A phenylalanine set among glutamates, leucines and basic residues marks this largely helical site on 50S ribosomal protein L29 from unclassified Holosporaceae. An 84-residue minibinder lies against it, chiefly through two helices. All structures and binding effects described here are computed, and none has been measured.

Target sequence: MIEDIKYFKELERLRFEQELLEEEISELMKCKVINQFLIFNLRKRKGRVKESIATICSTVYTNIIA

Starting binder: SPDVQEFNRLVRSSHREVNQIVRENGILPSEVHGYKMNVIDAHPDAVELFLEGKLSKEEVLDRLESAISELRQFAEQLIKEANQ

In silico complex, binder last:
Amino acid sequence: MIEDIKYFKELERLRFEQELLEEEISELMKCKVINQFLIFNLRKRKGRVKESIATICSTVYTNIIA
Amino acid sequence: SPDVQEFNRLVRSSHREVNQIVRENGILPSEVHGYKMNVIDAHPDAVELFLEGKLSKEEVLDRLESAISELRQFAEQLIKEANQ
Repeated sequence: MIEDIKYFKELERLRFEQELLEEEISELMKCKVINQFLIFNLRKRKGRVKESIATICSTVYTNIIA
Repeated sequence: SPDVQEFNRLVRSSHREVNQIVRENGILPSEVHGYKMNVIDAHPDAVELFLEGKLSKEEVLDRLESAISELRQFAEQLIKEANQ
């Protein structure tokens, strides 16, 4: 089974989502008046994406070592 | 993945285009935030189905272009109103 390819494709998608969220946070932070609610929600979502990436990376590492 | 890279470039380009034109016209990023999130939400759903073989490349592009068109049209409407 080509499980590693599946995980690498999922990582590619998640890393792109992280990129878009970081860029949106950056755009919102450029204003004199910052919408803290939008920033909070984006950082929370970015955190979940980062955790998903970390989980997949850990899984891939374990499969390679095993 | 060349196809996924193409989908990503389409989304990235649309956001950077909109970011620049709204900035140039004094429109706040928060005013287009919701439409940007619609694009961000559409991308992973469509790409996941594509990778599972459940959507063709053309069907993914249709979904992405639909969300991007709404974002672009809304940004253009805000610019029109700002210039009145």

Each round makes two replacements in the binder and compares the result with the current lead, initially the starting design. Replacements are discarded unless the variant takes the lead.

The first round is Arg12→Glu + His43→Arg. Both original residues rest against the target's Phe16, and Arg12 also forms a salt bridge with its Glu19. The pair is predicted to destabilize the complex greatly. Glu12 now lies near target Glu19 and Glu23, and Arg43 near target Arg13. Repulsion at either position could outweigh a new hydrogen bond to the Arg13 backbone.

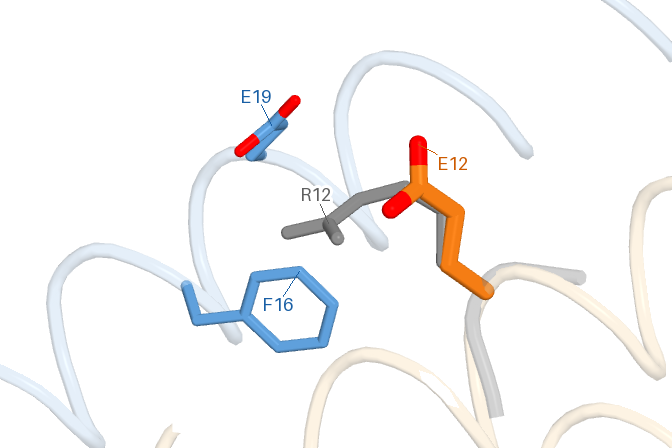
Arg12→Glu beside target Phe16 and Glu19, with the old side chain gray, the new one orange and target residues blue. These views use one predicted model apiece and draw its polar contacts as dashes; the text counts only contacts that most of the models share.

Round two tries Arg12→Lys + His33→Ser. His33, on the second helix, hydrogen-bonds to target Glu24 and nestles against target Leu38 and Leu42. Computed binding goes down sharply. Serine keeps the hydrogen bond but leaves the leucines, while lysine pairs with target Glu19 and Glu23 but leaves Phe16. Lost nonpolar contact is a plausible cause.

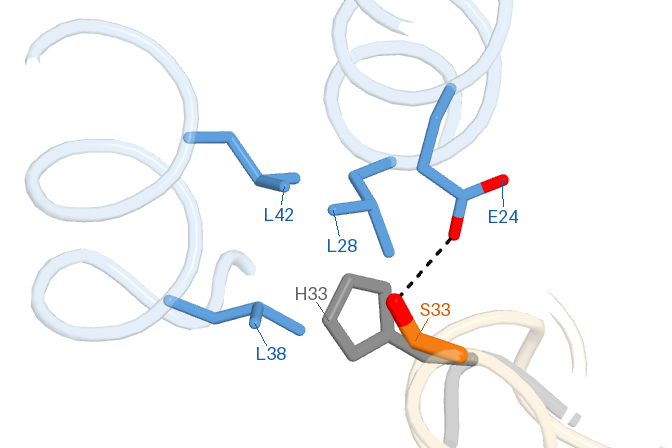
His33→Ser with target Glu24, Leu28, Leu38 and Leu42.

In round three, Arg12→Lys + Val47→Leu, the second replacement enlarges a residue lying against target Arg13. The variant is a far poorer predicted binder. Leucine retains that contact, lysine again trades target Phe16 for Glu23, and binder Arg16 loses its own bridge to Glu23. These modest shifts do not readily explain so large a drop.

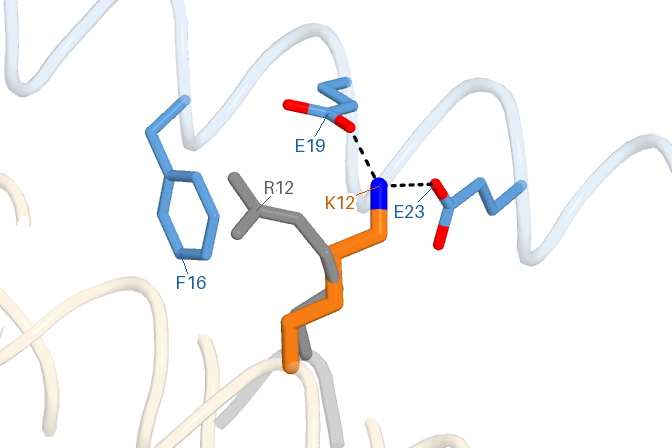
Arg12→Lys with target Phe16, Glu19 and Glu23.

Round four introduces Leu28→Phe + Lys36→Phe. The binder's Leu28, in a loop, only grazes target Cys31, whereas Lys36, on the second helix, forms a salt bridge with target Glu24. By the model, this design is much less likely to bind. The rings settle against those same partners, and binder His15 gains a hydrogen bond to Glu24, but the salt bridge is gone, which may be the greater cost.

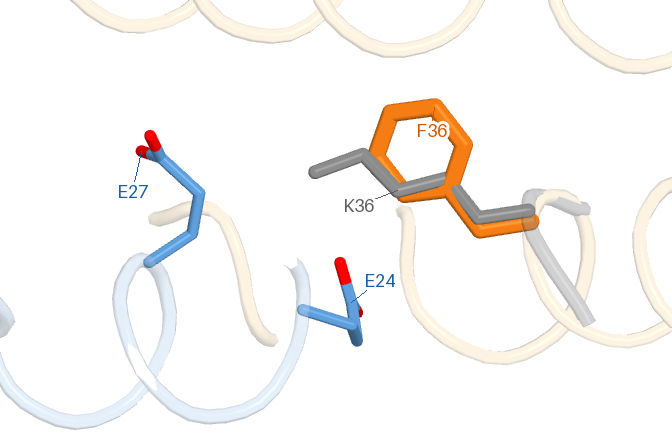
Lys36→Phe with target Glu24 and Glu27.

Round five, Arg12→Met + Leu51→Phe, alters the partner of target Glu19 and a second-helix residue touching target Lys9. Computed binding is essentially unchanged. Phe51 still meets Lys9, and methionine spreads across target Phe16, Glu19, Leu20 and Glu23. Broader packing may make up for the missing salt bridge.

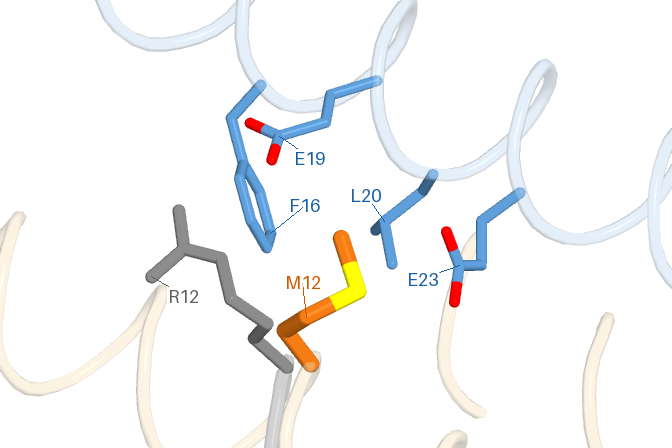
Arg12→Met with target Phe16, Glu19, Leu20 and Glu23.

Ser1→Tyr + His33→Asn follows in round six. The terminal serine scarcely reaches target Glu12, while the histidine spans target Glu24, Leu38 and Leu42. The replacements are predicted to destabilize the complex strongly. Tyrosine gains contact with target Phe8, Lys9 and Glu12, but asparagine keeps only Leu38. Extra surface at the terminus apparently cannot offset what the histidine ring provides.

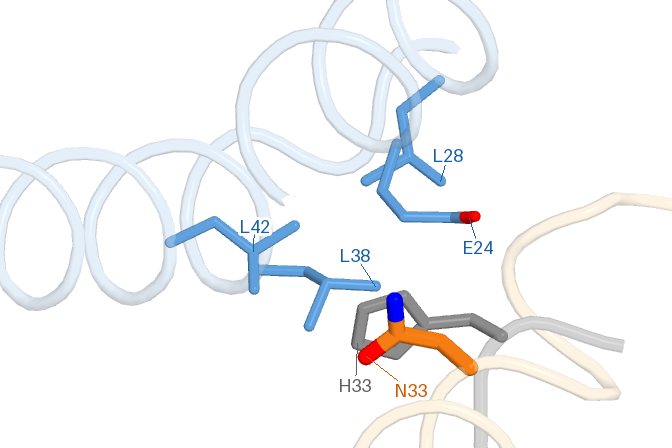
His33→Asn with target Glu24, Leu28, Leu38 and Leu42.

Round seven makes Asn8→Ile + Asp41→Trp. Asn8, on the first helix, touches target Phe16, and Asp41, on the second, pairs with target Arg45. The model finds the variant far less likely to bind. It cannot be placed reliably on the target, so its contacts are unknown. A bulky ring at a polar position is one possible cause.

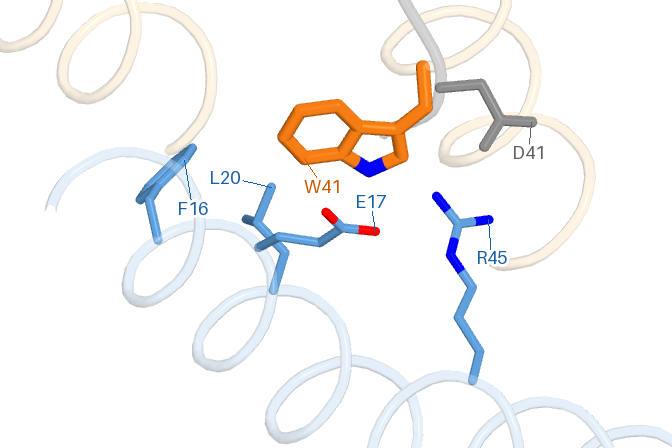
Asp41→Trp, overlaid on the earlier design's pose, with target Phe16, Glu17, Leu20 and Arg45.

Round eight is Pro29→Gln + Asp41→Met. Pro29 sits at the start of the second helix against target Glu27, Leu28 and Cys31. Computed binding falls steeply. Glutamine retains only Cys31, and methionine touches target Arg45 without the aspartate's salt bridge. Either the lost fit of the proline or the lost polar bond could be responsible.

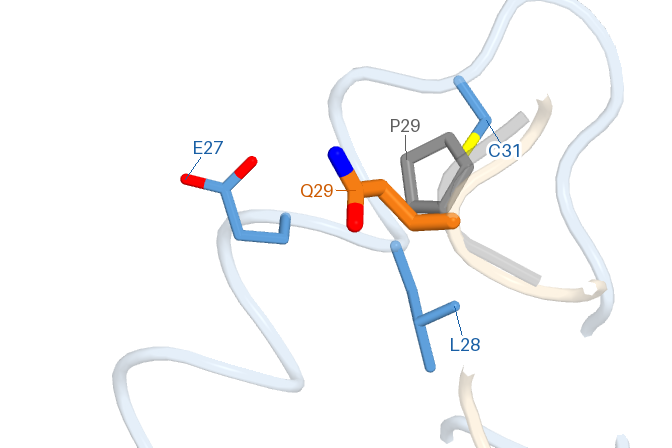
Pro29→Gln with target Glu27, Leu28 and Cys31.

Round nine, Met37→Ile + Pro44→Ser, changes second-helix residues that touch target Leu42 and Arg13, respectively. The pair is predicted to stabilize the complex, and the variant becomes the current lead. Ser44 hydrogen-bonds to target Arg13 and Glu17, binder Ile40 gains contact with Glu17, and Ile37 only skims the target. The new bonds are a likely reason, and removing a proline may also ease the helix, though neither replacement is tested alone.

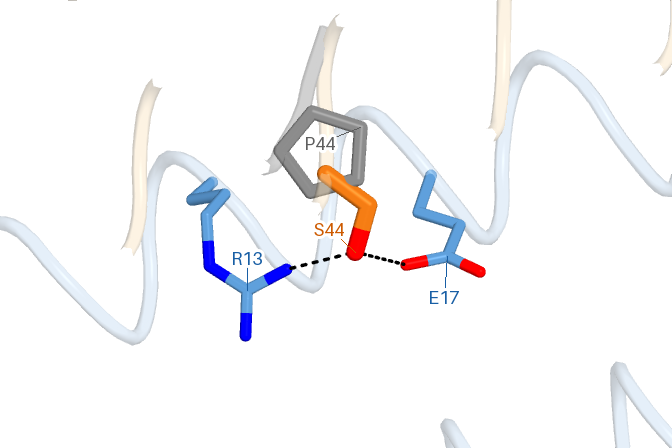
Pro44→Ser with target Arg13 and Glu17.

Round ten applies Gln5→Glu + Lys36→Ala to this new lead. Gln5, on the first helix, has marginal contact with target Glu12, and Lys36 still bridges to target Glu24. The result is a much poorer predicted binder. No dependable arrangement of the complex emerges, but alanine cannot form the bridge, and added negative charge may suit this glutamate-rich surface badly.

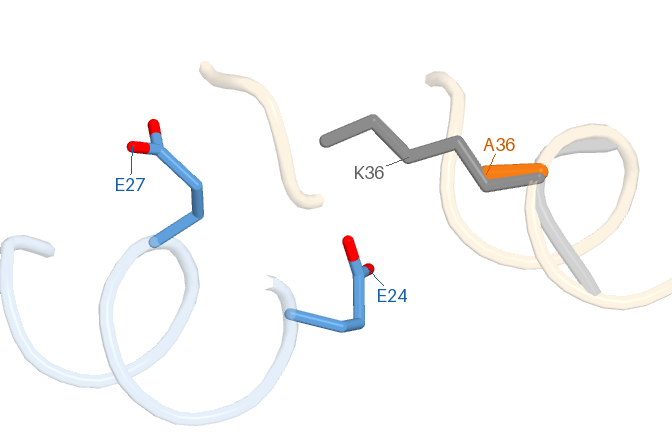
Lys36→Ala, overlaid on the earlier design's pose, with target Glu24 and Glu27.

Round eleven brings Leu28→Glu + Asp41→Ser. The loop leucine has no consistent partner in the current lead, and the aspartate pairs with target Arg45. Computed binding goes up, and both replacements are carried forward. Glu28 lies against target Cys31 and Lys32 and hydrogen-bonds to the latter's backbone, while Ser41 holds Arg45 through a hydrogen bond. Binder His33 and Ile40 also gain contact with target Leu28 and Leu21, respectively. The benefit may come from anchoring an idle loop while keeping a polar partner for the arginine.

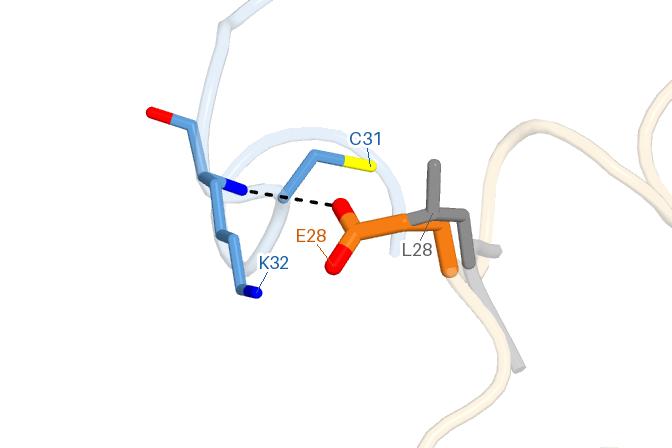
Leu28→Glu with target Cys31 and Lys32.

Round twelve, Lys36→Leu + Ser41→Asp, changes the partners of target Glu24 and Arg45. The design is less likely to bind, by the model. Aspartate restores the salt bridge to Arg45, but leucine hardly reaches Glu24, and some packing on target Leu20 and Leu21 is lost. Phenylalanine, alanine and leucine at position 36 all accompany predicted losses, suggesting that the lysine's charge matters.

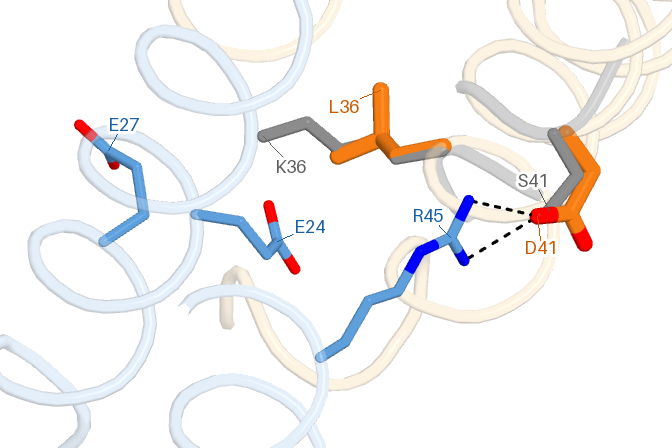
Lys36→Leu + Ser41→Asp with target Glu24, Glu27 and Arg45.

Round thirteen tests Ser1→Arg + Ser44→Ala. Ser1 now touches target Lys9 and makes a backbone hydrogen bond with target Glu12, while Ser44 bonds to target Arg13 and Glu17. Computed binding stays about level. Arg1 finds no lasting partner, and Ala44 only brushes the target. The serine's hydrogen bonds therefore seem dispensable, and the gain in round nine may owe more to losing the proline, or to Ile37.

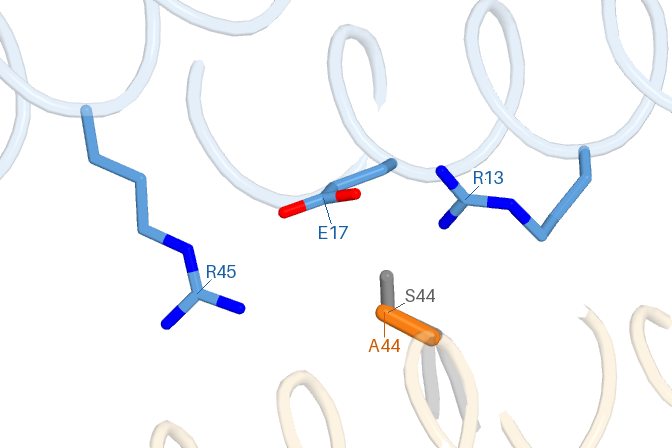
Ser44→Ala with target Arg13, Glu17 and Arg45.

In round fourteen the replacements are Pro29→Asn + Ile40→Trp. The proline meets target Glu27 and Cys31, and the isoleucine, on the second helix, fits against target Glu17, Leu20 and Leu21. The pair is predicted to destabilize the complex severely. Asn29 hydrogen-bonds to Glu27 but leaves Cys31, Trp40 exchanges Glu17 for target Glu24, and binder Ser41 loses its bond to target Arg45. The large ring may unseat the helix, despite new salt bridges elsewhere.

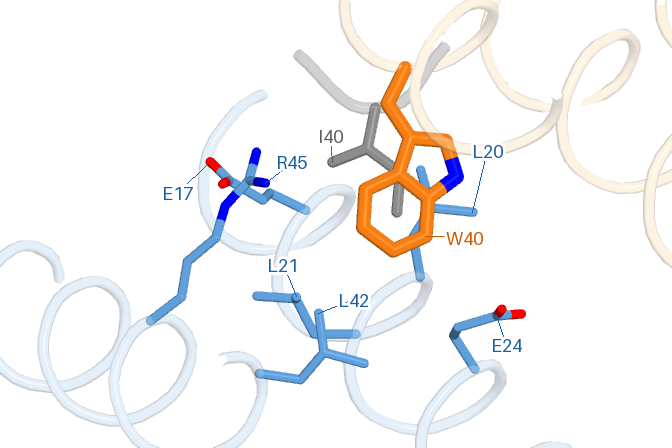
Ile40→Trp with target Glu17, Leu20, Leu21, Glu24, Leu42 and Arg45.

Round fifteen, Val11→Ser + Arg12→Lys, concerns first-helix neighbors on target Phe16, of which the valine also reaches target Leu20. The variant is a comparable predicted binder. Serine gives up Leu20, but lysine keeps Phe16 while bridging to target Glu19 and Glu23, and binder Glu48 pairs with target Arg13. Electrostatic gains may balance the lost packing.

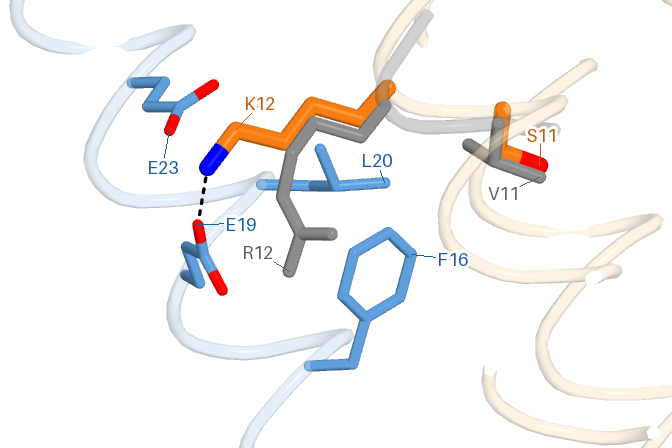
Val11→Ser + Arg12→Lys with target Phe16, Glu19, Leu20 and Glu23.

Round sixteen shortens two side chains with Glu28→Asp + His33→Ser. Glu28 holds target Cys31 and Lys32, and His33 contacts target Glu24, Leu28, Leu38 and Leu42. Computed binding goes down. Aspartate makes only glancing contact with the target's loop, and serine again keeps the Glu24 hydrogen bond without the leucines. Reach probably matters at one or both positions.

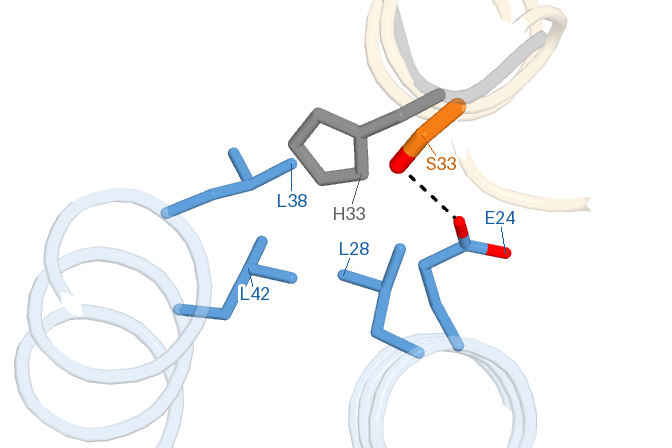
His33→Ser beside target Glu24, Leu28, Leu38 and Leu42.

Round seventeen combines Arg12→Lys + Glu48→Met. Arg12 still meets target Phe16 and Glu19, and Glu48, on the second helix, rests on target Arg13 near the like-charged Glu10. The predicted stability of the complex hardly changes. Methionine keeps the Arg13 contact without the repulsion, and lysine retains the arginine's partners and adds target Glu23. The nearby like charge seems to cost little.

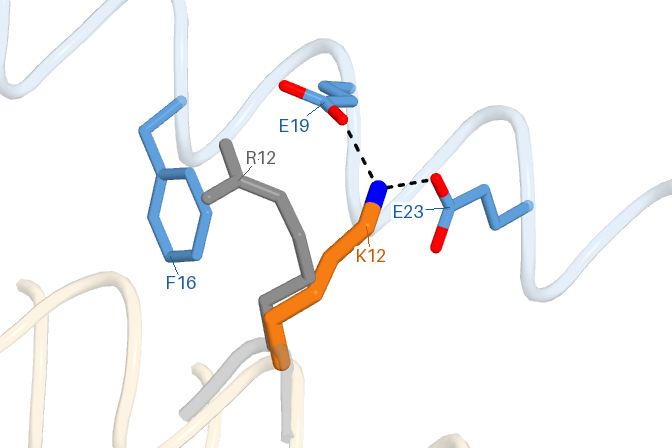
Arg12→Lys beside target Phe16, Glu19 and Glu23.

Round eighteen is Val4→His + Ser44→Asp. Val4, on the first helix, touches target Glu12, and Ser44 bonds to target Arg13 and Glu17. The variant is a poorer predicted binder. His4 adds contact with target Lys9, and Asp44 bridges to target Arg13 and Arg45 but sits close to Glu17, while binder Pro29 loses its contacts. Repulsion or a shift of the helix may outweigh the new bridges.

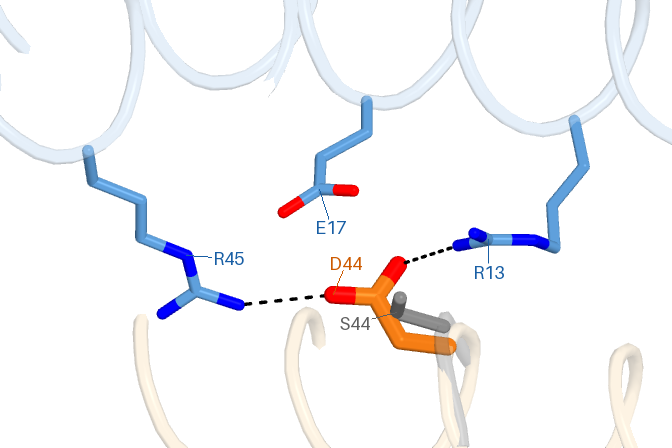
Ser44→Asp with target Arg13, Glu17 and Arg45.

The best design overall is the lead from round eleven, carrying Leu28→Glu + Met37→Ile + Asp41→Ser + Pro44→Ser. It is a far better predicted binder than the starting design, and its interface is modelled with confidence.

Final binder: SPDVQEFNRLVRSSHREVNQIVRENGIEPSEVHGYKINVISAHSDAVELFLEGKLSKEEVLDRLESAISELRQFAEQLIKEANQ

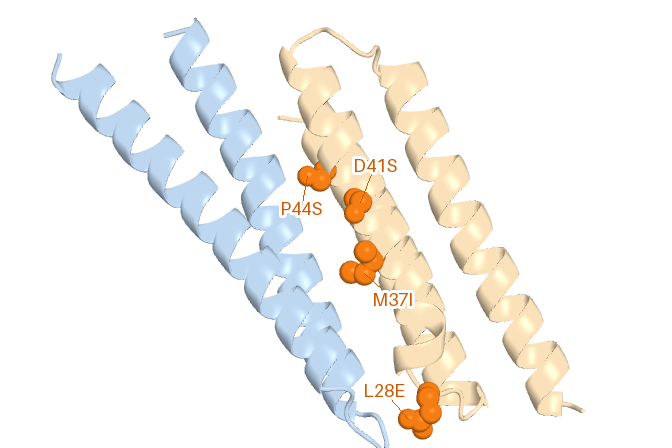
The final complex, with the target pale blue, the binder pale orange and the side chains that differ from the start as orange spheres.

The predictions favor a binder that combines packing on the target's leucines with well-placed polar bonds, although paired replacements leave each position's share an inference. On the binder, the central residues appear to be His33, whose ring both bonds to target Glu24 and covers nearby leucines, and Lys36, which offers that glutamate a positive charge. A medium-sized aliphatic Ile40 suits target Leu20 and Leu21. Toward the target's loop, the preference is for a compact Pro29 and for Glu28, long enough to reach the backbone of target Lys32. Small, uncharged residues suit positions 41 and 44, with serine at the first and serine or alanine at the second, alongside Ile37.

Binder positions 8, 11, 12 and 43 surround target Phe16, and position 12 can accommodate arginine, lysine or methionine in designs where it keeps contact with that ring. The predictions disfavor designs that put acidic residues at 12 or 44 beside the target's glutamates, shrink His33, remove the charge at 36, replace Pro29, or place bulky hydrophobic side chains at 40 or 41.